Reading a charged helical patch on a DUF6415 protein: an antibody Fv, mutant by mutant

Our target is a DUF6415 family natural product biosynthesis protein from Streptomyces lydicus, possibly shown here as a single domain. The chemical problem is one of mixed character. The site is built from helices and a short loop, and it crowds several basic side chains around an exposed tryptophan, with acidic residues nearby. A binder has to answer the positive charge, cover the greasy surface, and satisfy the exposed backbone of the loop.

The target sequence is: MDDKMARRGSYNADRMHAIVKAGENLIATTPFPPPRELEQYIRLLDRCLHILCSSAEERWGTLRKHSPEQLAFRRAIDYSRSAQAAGPGTGFVSATAYARGLWWAMKTLVDLAQ

The starting Fv, VH and then VL, is: VH: EVKLLESGPGLVQPSQTLSLTCTVSGFSLTSYWVSWVRQPPGKGLEWIAAINTGGSSDYNSALKSRLSINRDTSKSQVFLKMNSLQTEDTAIYFCTRDSLSNPFDYWGPGTMVTVSS VL: DIQMTQSPPSLSASLGDKVTITCQASQDVTKYVAWYQQKPGKAPRQLIRYASNLELGTPSRFSGSGSGRDFSFSISNVASEDIASYYCLQYDHVDTFGAGTKLEIK

Predicted structure:
Amino acid sequence: MDDKMARRGSYNADRMHAIVKAGENLIATTPFPPPRELEQYIRLLDRCLHILCSSAEERWGTLRKHSPEQLAFRRAIDYSRSAQAAGPGTGFVSATAYARGLWWAMKTLVDLAQ
Amino acid sequence: EVKLLESGPGLVQPSQTLSLTCTVSGFSLTSYWVSWVRQPPGKGLEWIAAINTGGSSDYNSALKSRLSINRDTSKSQVFLKMNSLQTEDTAIYFCTRDSLSNPFDYWGPGTMVTVSS
Amino acid sequence: DIQMTQSPPSLSASLGDKVTITCQASQDVTKYVAWYQQKPGKAPRQLIRYASNLELGTPSRFSGSGSGRDFSFSISNVASEDIASYYCLQYDHVDTFGAGTKLEIK
């Protein structure tokens, strides 16, 4: 894949899946992720969540009102917005909990978008 | 500025077909849903139909057999038809904007429909 | 379909009172409840979405709370301009309004 295309913020399903996969060890299984890696991953998740939420909003608008898919997208978007609003707090434990919330939001949106 | 405006016949007879028009401005029908909500005199609110940004419709199940909703995006208009009118269909009919995070956030002033012989 | 049981159907308050209106959903709707104000002869106006989020222009004396099946809407420091009917809406499933609460000032 052309590195320029990936860096311009275009939605790419394979890249989004890879980002979720990369976080499994850092966020879900590692009790003390390296702070610099954690911070960088949080920023990546935040950027990806903005892209994914916009894509989901566009897709949701064409689904039938009250369909199971439309409701699932709405719930995932609302979860993502709540997770982003929570913020990292002032300590390592709160920052790690914040990153896990963002990771679950991203995983949910990536799974629904497929 | 977001606006919605309903227009309709006012008085209709039982068994006839109701045709209502909602004219919108300040937003595109390809970006927001439009719903119809009705209110019988002195009573509460009832959602009856919606049309989404792709033109797909959804209906209140109790009324579905009598309803159709369509649109003309180039004229910024949404159309509601209700067949086989009965006196209990007498109500104020509102069109209202719907969105992902904000249900029924803007409303028209409503149009009164009286079904009477 | 989900039913929304709104209480009370009417209530009378003095200026400055705090009033509370409740809605109970027949099944879990998470936080997908909105609240609307309808002044006599006017269209409804949305005050609150997502159980507790005030819409732009909603005075801070209005509040909402709840999740799951039980929801509350309160007006602190009731003013004469609050004379209206109030409706809850669940929008997690097929949109369903409560029956409404008419607020009057003594």

Numbering runs sequentially along each chain. Binder residues carry VH or VL; the others belong to the target. Everything here about structure and binding is computed from models, and no experiment has yet tested it.

In the starting model, VH Trp33, Asn52 and Thr53 meet the loop around Gly61 and Thr62, while VH Leu100 packs on Glu57, Trp60 and Arg74. VH Asp98 and VL Asp95 both form salt bridges with Lys65. VL Tyr32 and Asp92 face Arg75. This is our first parent.

The first mutant has glycine in place of VL Tyr91, whose backbone hydrogen-bonds to Arg74. Following this substitution, the target is predicted to be bound worse than by the parent, which therefore stays. The model gives no reliable placement for the glycine. Glycine is more flexible than tyrosine, so it may hold that stretch of backbone less steadily.

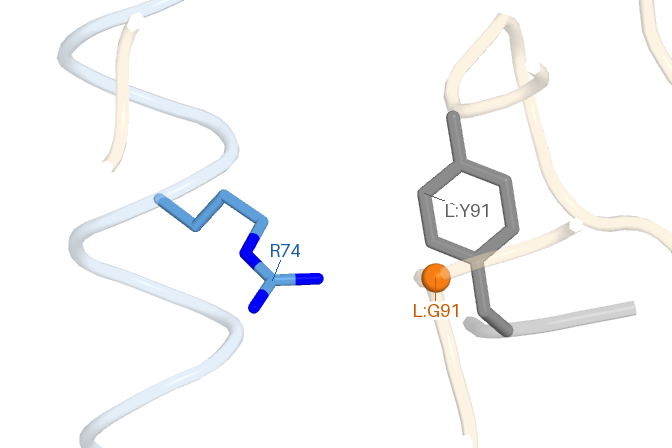
Glycine in place of VL Tyr91, near Arg74; the old side chain is gray, the new one orange and the target blue. Throughout, dashed lines are the polar contacts of just the one model drawn; the text follows the consensus of the predictions, so the two can differ.

The second mutant combines isoleucine in place of VH Thr53, proline in place of VH Ser56, arginine in place of VL Tyr91 and isoleucine in place of VL Val94. Thr53 pairs backbone to backbone with Gly61 and adds a side-chain hydrogen bond to the same backbone. Ser56 only grazes Thr62, Tyr91 holds Arg74 as before, and Val94 packs on His66. Relative to the parent, the four together are predicted to weaken the association, and the parent stays. None of the new residues can be placed with confidence. Arginine at VL 91 probably sets like charges against each other near Arg74, but its share is not isolated.

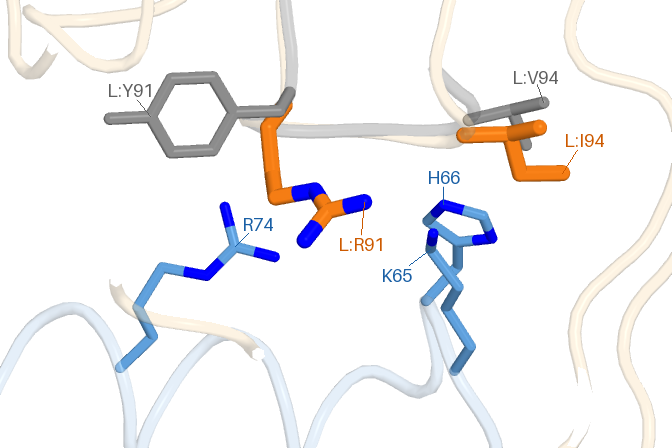
Arginine in place of VL Tyr91 and isoleucine in place of VL Val94, laid onto the earlier design's pose, with Lys65, His66 and Arg74.

Next come methionine in place of VL Tyr32 and proline in place of VL Val94. Tyr32 packs on Arg74, Arg75 and Asp78 and hydrogen-bonds to Asp78; Val94 covers His66. The predicted effect of this pair on binding is detrimental, so the parent is unchanged. The new contacts are unresolved. Methionine has neither the ring nor the hydroxyl of tyrosine, which may be part of the cost.

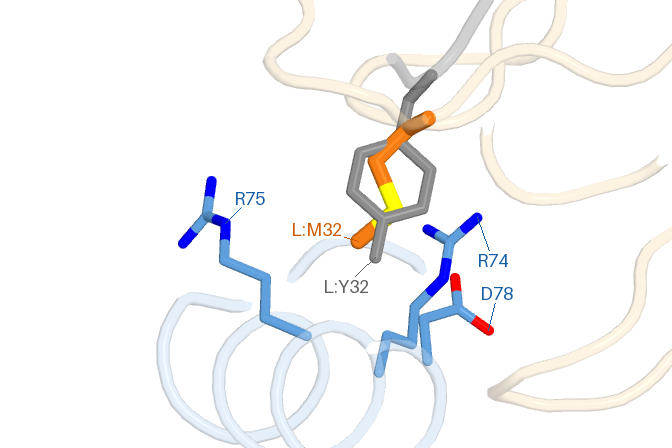
Methionine in place of VL Tyr32, with Arg74, Arg75 and Asp78.

The fourth mutant carries phenylalanine in place of VH Trp33, alanine in place of VH Leu100, leucine in place of VL Val33 and phenylalanine in place of VL Asp95. Trp33 hydrogen-bonds to the backbone of Gly61 and packs on Gly61, Lys65 and Gln70. Leu100 covers Glu57, Trp60 and Arg74. VL Val33 has no steady contact, and Asp95 pairs with Lys65 and hydrogen-bonds to His66. Compared with the parent, this combination is expected to produce looser binding, and it is set aside. The model cannot settle the new side chains. One likely loss is charge, since phenylalanine at VL 95 cannot form a salt bridge with Lys65.

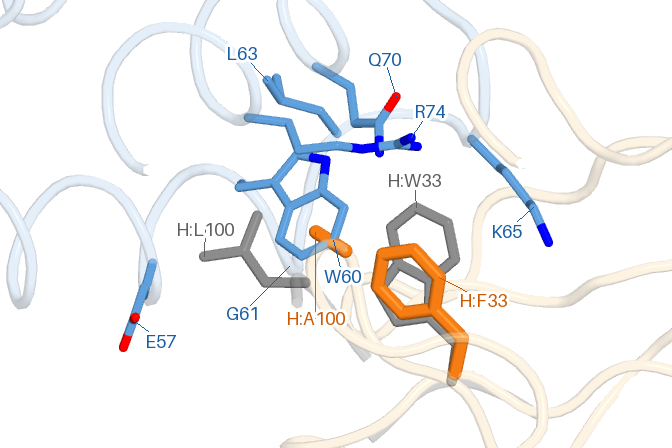
Phenylalanine in place of VH Trp33 and alanine in place of VH Leu100, laid onto the earlier design's pose, near Trp60, Gly61, Lys65 and Arg74.

Now a single substitution: glutamate in place of VH Asp98, the partner of Lys65. It yields a binder that, compared to the parent, is predicted to grip the target more firmly, and it becomes the new parent. The salt bridge to Lys65 remains. Nearby, VH Trp47 now packs on Lys65, and VH Asp58 trades its hydrogen bond to His66 for one to the backbone of Lys65. Glutamate keeps the charge on a longer side chain, which may suit this spot better.

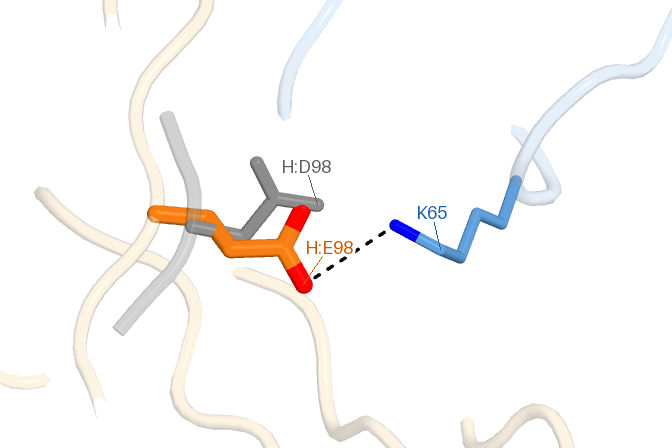
Glutamate in place of VH Asp98, facing Lys65.

On this parent we try aspartate in place of VL Tyr32 and histidine in place of VL Val94. Tyr32 packs on Arg74 and Asp78 and hydrogen-bonds to Asp78, while Val94 sits on His66. Following these substitutions, the binder is predicted to bind the target much more weakly, and the parent stays. Neither new residue has a dependable pose. Aspartate gives up the ring and probably brings a repulsive negative charge towards Asp78.

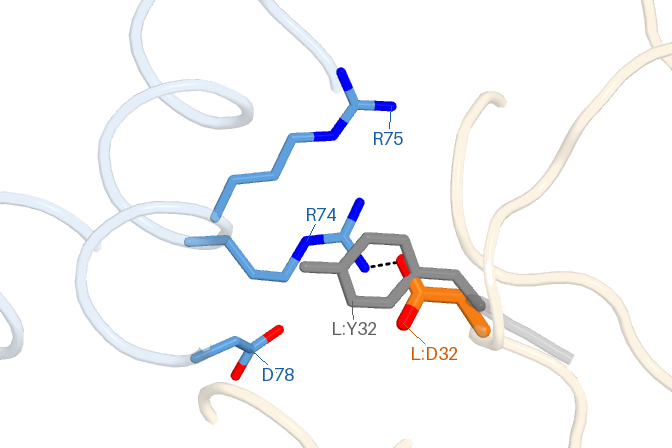
Aspartate in place of VL Tyr32, with Arg74, Arg75 and Asp78.

The following mutant has aspartate in place of VH Thr53 and leucine in place of VL Asp92. Thr53 makes its two kinds of hydrogen bond to Gly61, and Asp92 forms a salt bridge with Arg75. With both changes, the target is predicted to be bound far worse than by the parent, which we keep. The model leaves both positions uncertain. Leucine has no charge to offer Arg75, a plausible contributor, though the two effects are not separated.

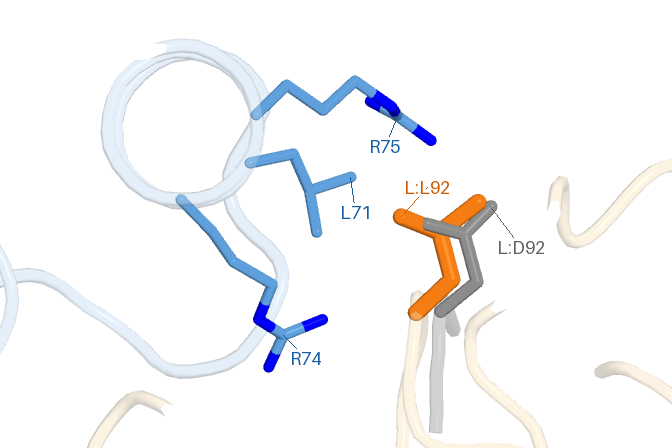
Leucine in place of VL Asp92, laid onto the earlier design's pose, with Leu71, Arg74 and Arg75.

Here phenylalanine replaces VH Thr53, still bonded to Gly61, and valine replaces VH Leu100, which packs on Glu57, Trp60, Arg74 and Ile77. Relative to the parent, this pair is predicted to strengthen the association by a large margin, and it is carried forward. Phe53 packs on Glu57, Glu58, Trp60 and Gly61 and keeps the backbone pairing with Gly61. Val100 retains all four of leucine's contacts. VH Glu98 also reaches Trp60, and VH Ser101 hydrogen-bonds to Asp78, although VH Trp33 loses Gln70 and VH Asn52 loses its bond to the backbone of Leu63. The broad aromatic surface at VH 53 is a likely help, but the pair was tested only together.

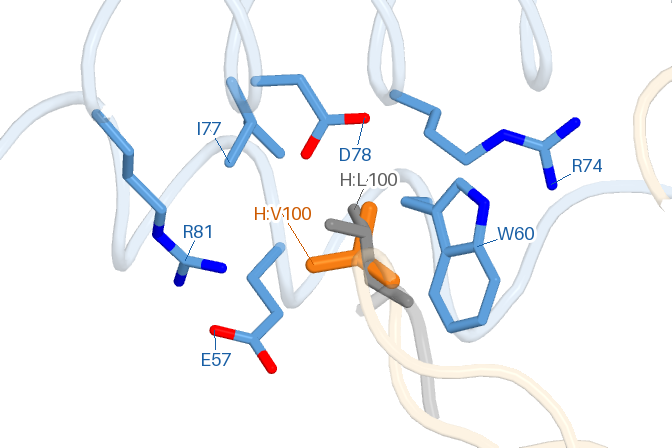
Valine in place of VH Leu100, near Glu57, Trp60, Arg74 and Ile77.

Four substitutions follow: leucine in place of VH Trp33, threonine in place of VH Phe53, glutamate in place of VH Asp58 and phenylalanine in place of VL Lys31. Trp33 packs on Trp60, Gly61 and Lys65 and bonds to the Gly61 backbone; Phe53 has the contacts just described. Asp58 forms a salt bridge with Arg64, packs on Lys65 and bonds to its backbone. Lys31 has no steady contact. The predicted effect on binding is favorable, and this mutant becomes the parent. Leu33 keeps the three packing contacts without the hydrogen bond. Thr53 hydrogen-bonds through its side chain to the backbones of Gly61 and Thr62, and Glu58 keeps Arg64 and Lys65. Phe31 still touches nothing steadily. VH Asn52 regains the Leu63 backbone, while VH Ser101 loses Asp78 and Arg81. Threonine's polar side chain may serve the loop well, but no single change can claim the gain.

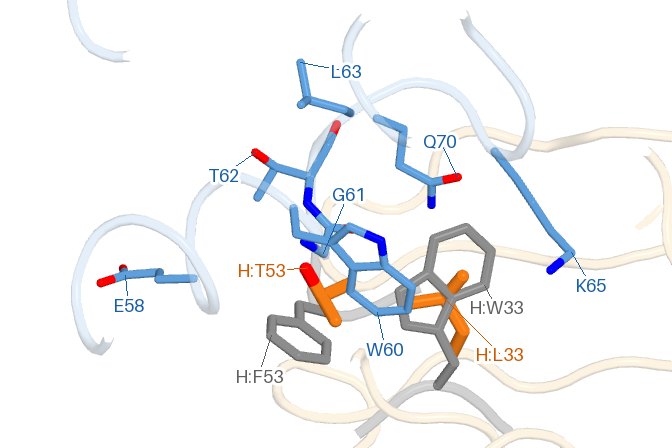
Leucine in place of VH Trp33 and threonine in place of VH Phe53, near Trp60, Gly61, Thr62 and Lys65.

Next, arginine replaces VH Leu33, which packs on Trp60, Gly61 and Lys65, and lysine replaces VL Asp95, which pairs with Lys65 and hydrogen-bonds to His66 through both side chain and backbone. Compared with the parent, this mutant is expected to show far looser binding, and it goes no further. Its new contacts cannot be assigned. Two added positive charges near Lys65 probably repel it.

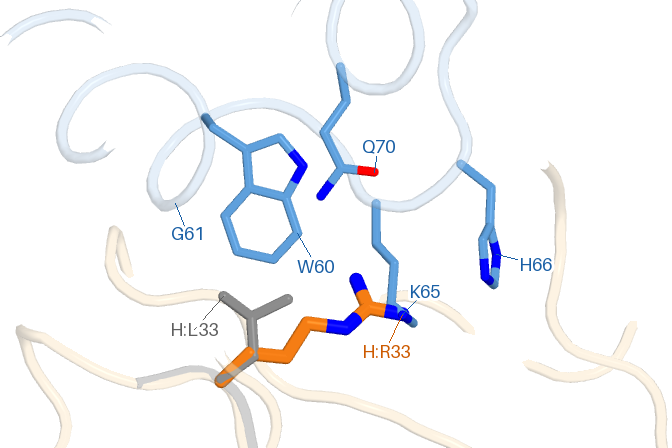
Arginine in place of VH Leu33, laid onto the earlier design's pose, with Trp60, Gly61, Lys65, His66 and Gln70.

This mutant has phenylalanine in place of VH Leu33, aspartate in place of VH Glu58, alanine in place of VH Val100 and serine in place of VL Thr30. Leu33 and Glu58 act as before; Val100 packs on Glu57, Trp60 and Arg74 and gives Arg74 a backbone hydrogen bond. Thr30 has no steady contact. The result is a binder predicted to grip the target less firmly than the parent, which stays. Phe33 keeps leucine's contacts, and Asp58 still pairs with Arg64. Ala100 packs only on Trp60 but keeps its backbone bond, while VH Glu98 loses Trp60 and Arg74. The contacts do not single out a culprit.

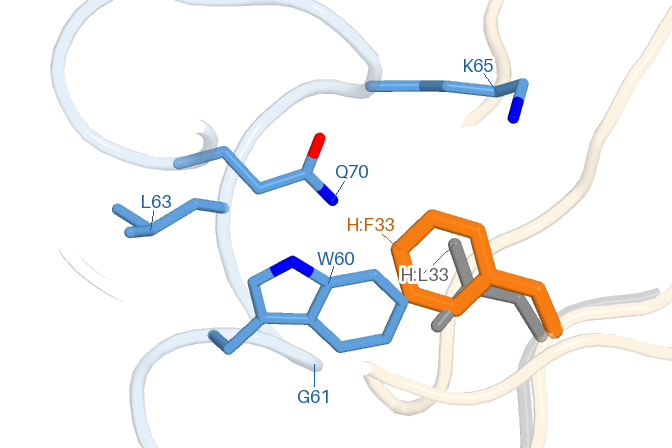
Phenylalanine in place of VH Leu33, near Trp60, Gly61, Leu63, Lys65 and Gln70.

Glycine now replaces VH Ser56, which has no steady contact, and threonine replaces VH Ser99, which lightly brushes Trp60 and Arg74. Following these substitutions, the binder is predicted to bind about as strongly as before, and the parent is retained. Gly56 remains clear of the target, and Thr99 has only a faint contact with Trp60. With so little contact at either position, a small effect is unsurprising.

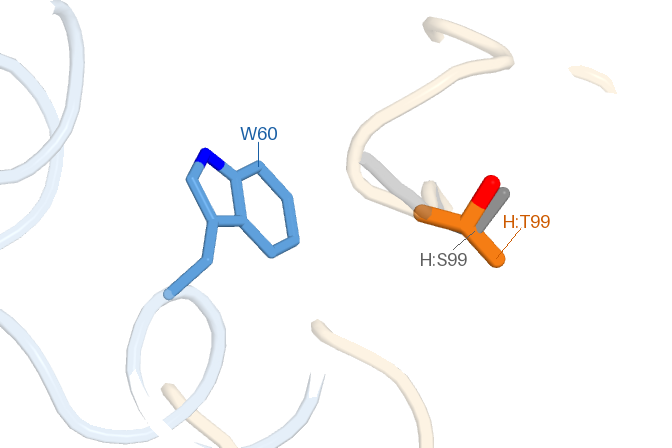
Threonine in place of VH Ser99, near Trp60.

The next mutant carries valine in place of VH Leu33, leucine in place of VH Asn52, asparagine in place of VH Ser99 and asparagine in place of VL Tyr32. Leu33, Ser99 and Tyr32 have their familiar contacts; Asn52 packs on Gly61 and Thr62 and hydrogen-bonds to the backbones of Thr62 and Leu63. With all four, the target is predicted to be bound far worse than by the parent, which stays. No new side chain is placed convincingly. Leucine at VH 52 cannot supply asparagine's side-chain hydrogen bonds, one probable loss among several.

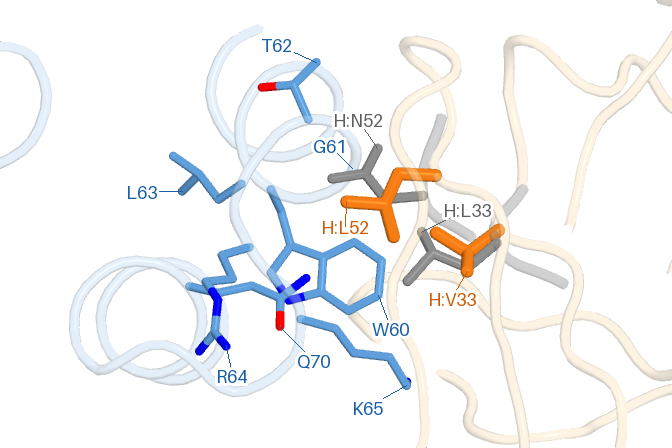
Leucine in place of VH Asn52 and valine in place of VH Leu33, near Trp60, Gly61, Thr62, Leu63 and Lys65.

Now come phenylalanine in place of VL Tyr32 and glutamate in place of VL Asp95. Tyr32 contacts Arg74, Arg75 and Asp78, and Asp95 holds Lys65 and His66. Relative to the parent, the pair is predicted to weaken the association, and we leave it behind. Phe32 packs only on Arg74. Glu95 keeps the Lys65 salt bridge and a hydrogen bond to His66, but the backbone bond there is gone. Contacts to Arg74 from VH Glu98, VH Val100 and VL Tyr91 also disappear. Phenylalanine lacks the hydroxyl needed to replace tyrosine's bond to Asp78, a likely part of the loss.

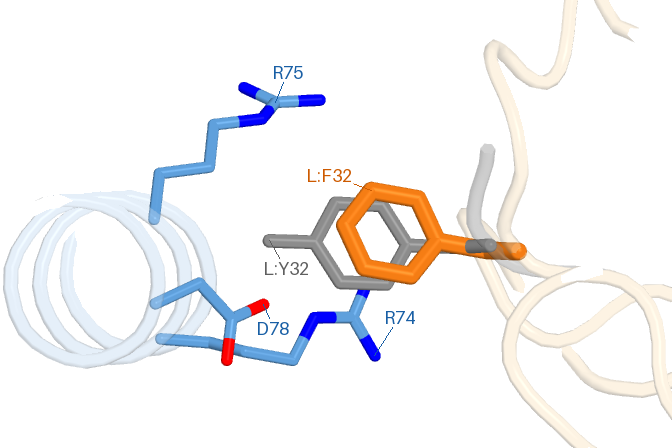
Phenylalanine in place of VL Tyr32, with Arg74, Arg75 and Asp78.

Threonine then replaces VH Ser57, which has no steady contact, and serine replaces VL Asp95, with its links to Lys65 and His66. The predicted effect on binding is strongly detrimental, so the parent stands. Thr57 still makes no steady contact, and Ser95 just grazes His66. The same three residues as in the previous mutant lose contacts to Arg74. Serine carries no charge for Lys65, so suspicion falls mainly on VL 95, without proof from a single substitution.

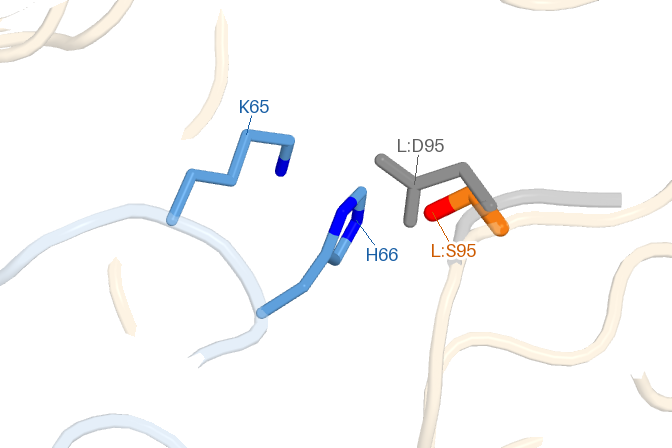
Serine in place of VL Asp95, near Lys65 and His66.

Here we have phenylalanine in place of VH Leu33, methionine in place of VH Glu98, isoleucine in place of VL Tyr32 and alanine in place of VL Val94. Glu98 packs on Trp60 and forms salt bridges with Lys65 and Arg74; the other three have the roles already described. Compared with the parent, the combination is expected to give far looser binding, and it is dropped. The new contacts are again unresolved. Methionine cannot replace glutamate's charge, a likely but not isolated cost.

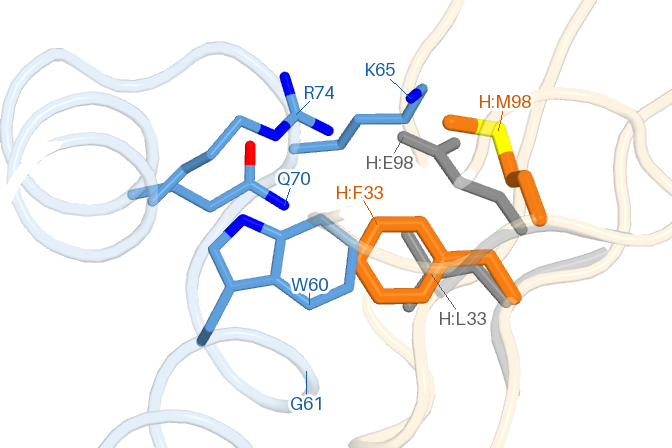
Phenylalanine in place of VH Leu33 and methionine in place of VH Glu98, laid onto the earlier design's pose, near Trp60, Lys65 and Arg74.

The next pair is arginine in place of VH Thr53, which bonds to Gly61 and Thr62, and alanine in place of VH Val100, which covers Glu57, Trp60 and Arg74. This yields a binder predicted to grip the target about as firmly as the parent, which is kept. Arg53 packs on Glu58 and Gly61 and preserves the backbone pairing, while Ala100 retains Trp60 and the backbone bond to Arg74. Several contacts to Arg74 and His66 are lost elsewhere. Arginine's attraction to Glu58 may offset some of that.

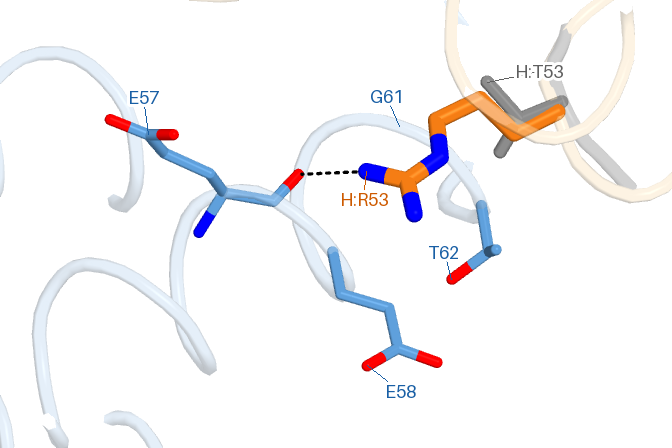
Arginine in place of VH Thr53, near Glu57, Glu58, Gly61 and Thr62.

Finally, aspartate replaces VH Glu98, which touches Trp60, Lys65 and Arg74, and aspartate also replaces VL Val94, which packs on His66. Following these substitutions, the binder is predicted to bind the target more weakly, and the parent remains. Asp98 keeps only the Lys65 salt bridge, and Asp94 barely meets His66. The shorter acid at VH 98 may not serve both basic partners, though the change at VL 94 clouds the comparison.

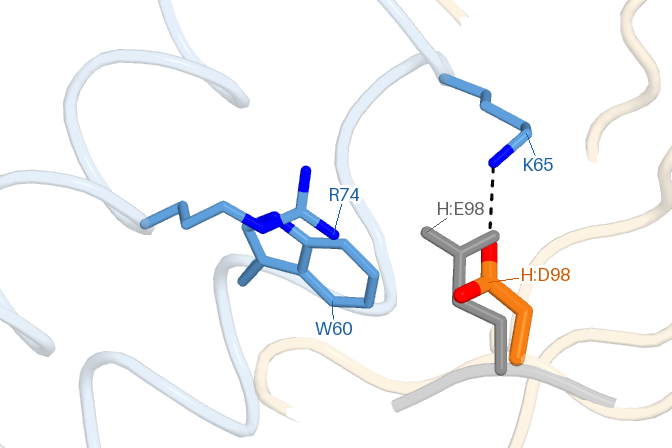
Aspartate in place of VH Glu98, near Trp60, Lys65 and Arg74.

The overall best is therefore the mutant that introduced VH Leu33, Thr53 and Glu58 with VL Phe31, on top of the earlier VH Glu98 and Val100. It is predicted to bind far better than the starting design, and its modeled interface is confident. Its sequence, VH and then VL, is: VH: EVKLLESGPGLVQPSQTLSLTCTVSGFSLTSYLVSWVRQPPGKGLEWIAAINTGGSSEYNSALKSRLSINRDTSKSQVFLKMNSLQTEDTAIYFCTRESVSNPFDYWGPGTMVTVSS VL: DIQMTQSPPSLSASLGDKVTITCQASQDVTFYVAWYQQKPGKAPRQLIRYASNLELGTPSRFSGSGSGRDFSFSISNVASEDIASYYCLQYDHVDTFGAGTKLEIK

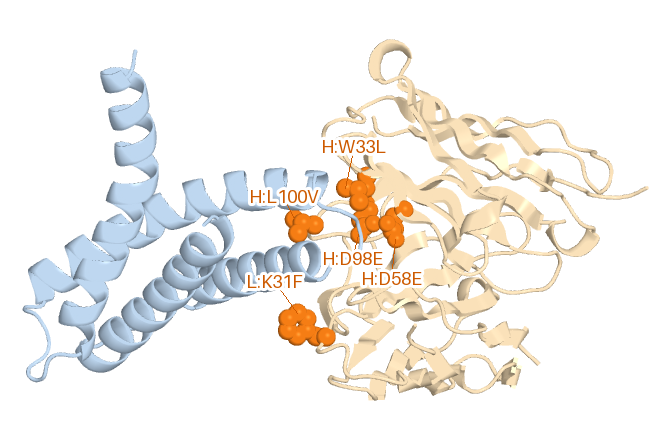
The whole final complex, with the target pale blue, the binder pale orange and the side chains that differ from the start shown as orange spheres.

So what does this target want from a binder? Above all, the predictions favor acids facing its basic residues. At VH 98 glutamate is the best choice seen, and its advantage over aspartate was isolated once. VL Asp95 answers Lys65 and His66, and every mutant that replaces it, even with glutamate, is predicted to be worse, though always alongside other changes. VL Asp92 for Arg75 looks similar on thinner evidence, and an acid at VH 58 reaches Arg64 and Lys65.

VL 32 favors tyrosine, with both ring and hydroxyl: five alternatives all sit in weaker mutants, never alone. VL Tyr91 is worth keeping, since glycine alone is predicted to hurt. Valine at VL 94 has no successful replacement here, again only in combinations. Around the loop, asparagine at VH 52 supplies backbone hydrogen bonds, and its one replacement falls in a much weaker group.

Other positions give more room. VH 33 works as tryptophan or leucine, a hydrophobic contact beside Trp60 and Lys65. VH 53 accepts threonine, phenylalanine or arginine in suitable company, all keeping the backbone pairing with Gly61. VH 100 favors a compact hydrophobic residue, with valine the safe choice and alanine giving mixed results.

What to avoid is positive charge facing Lys65 or Arg74, and loss of the acids that answer them. These are lessons from predictions, and only experiments can show whether the protein agrees.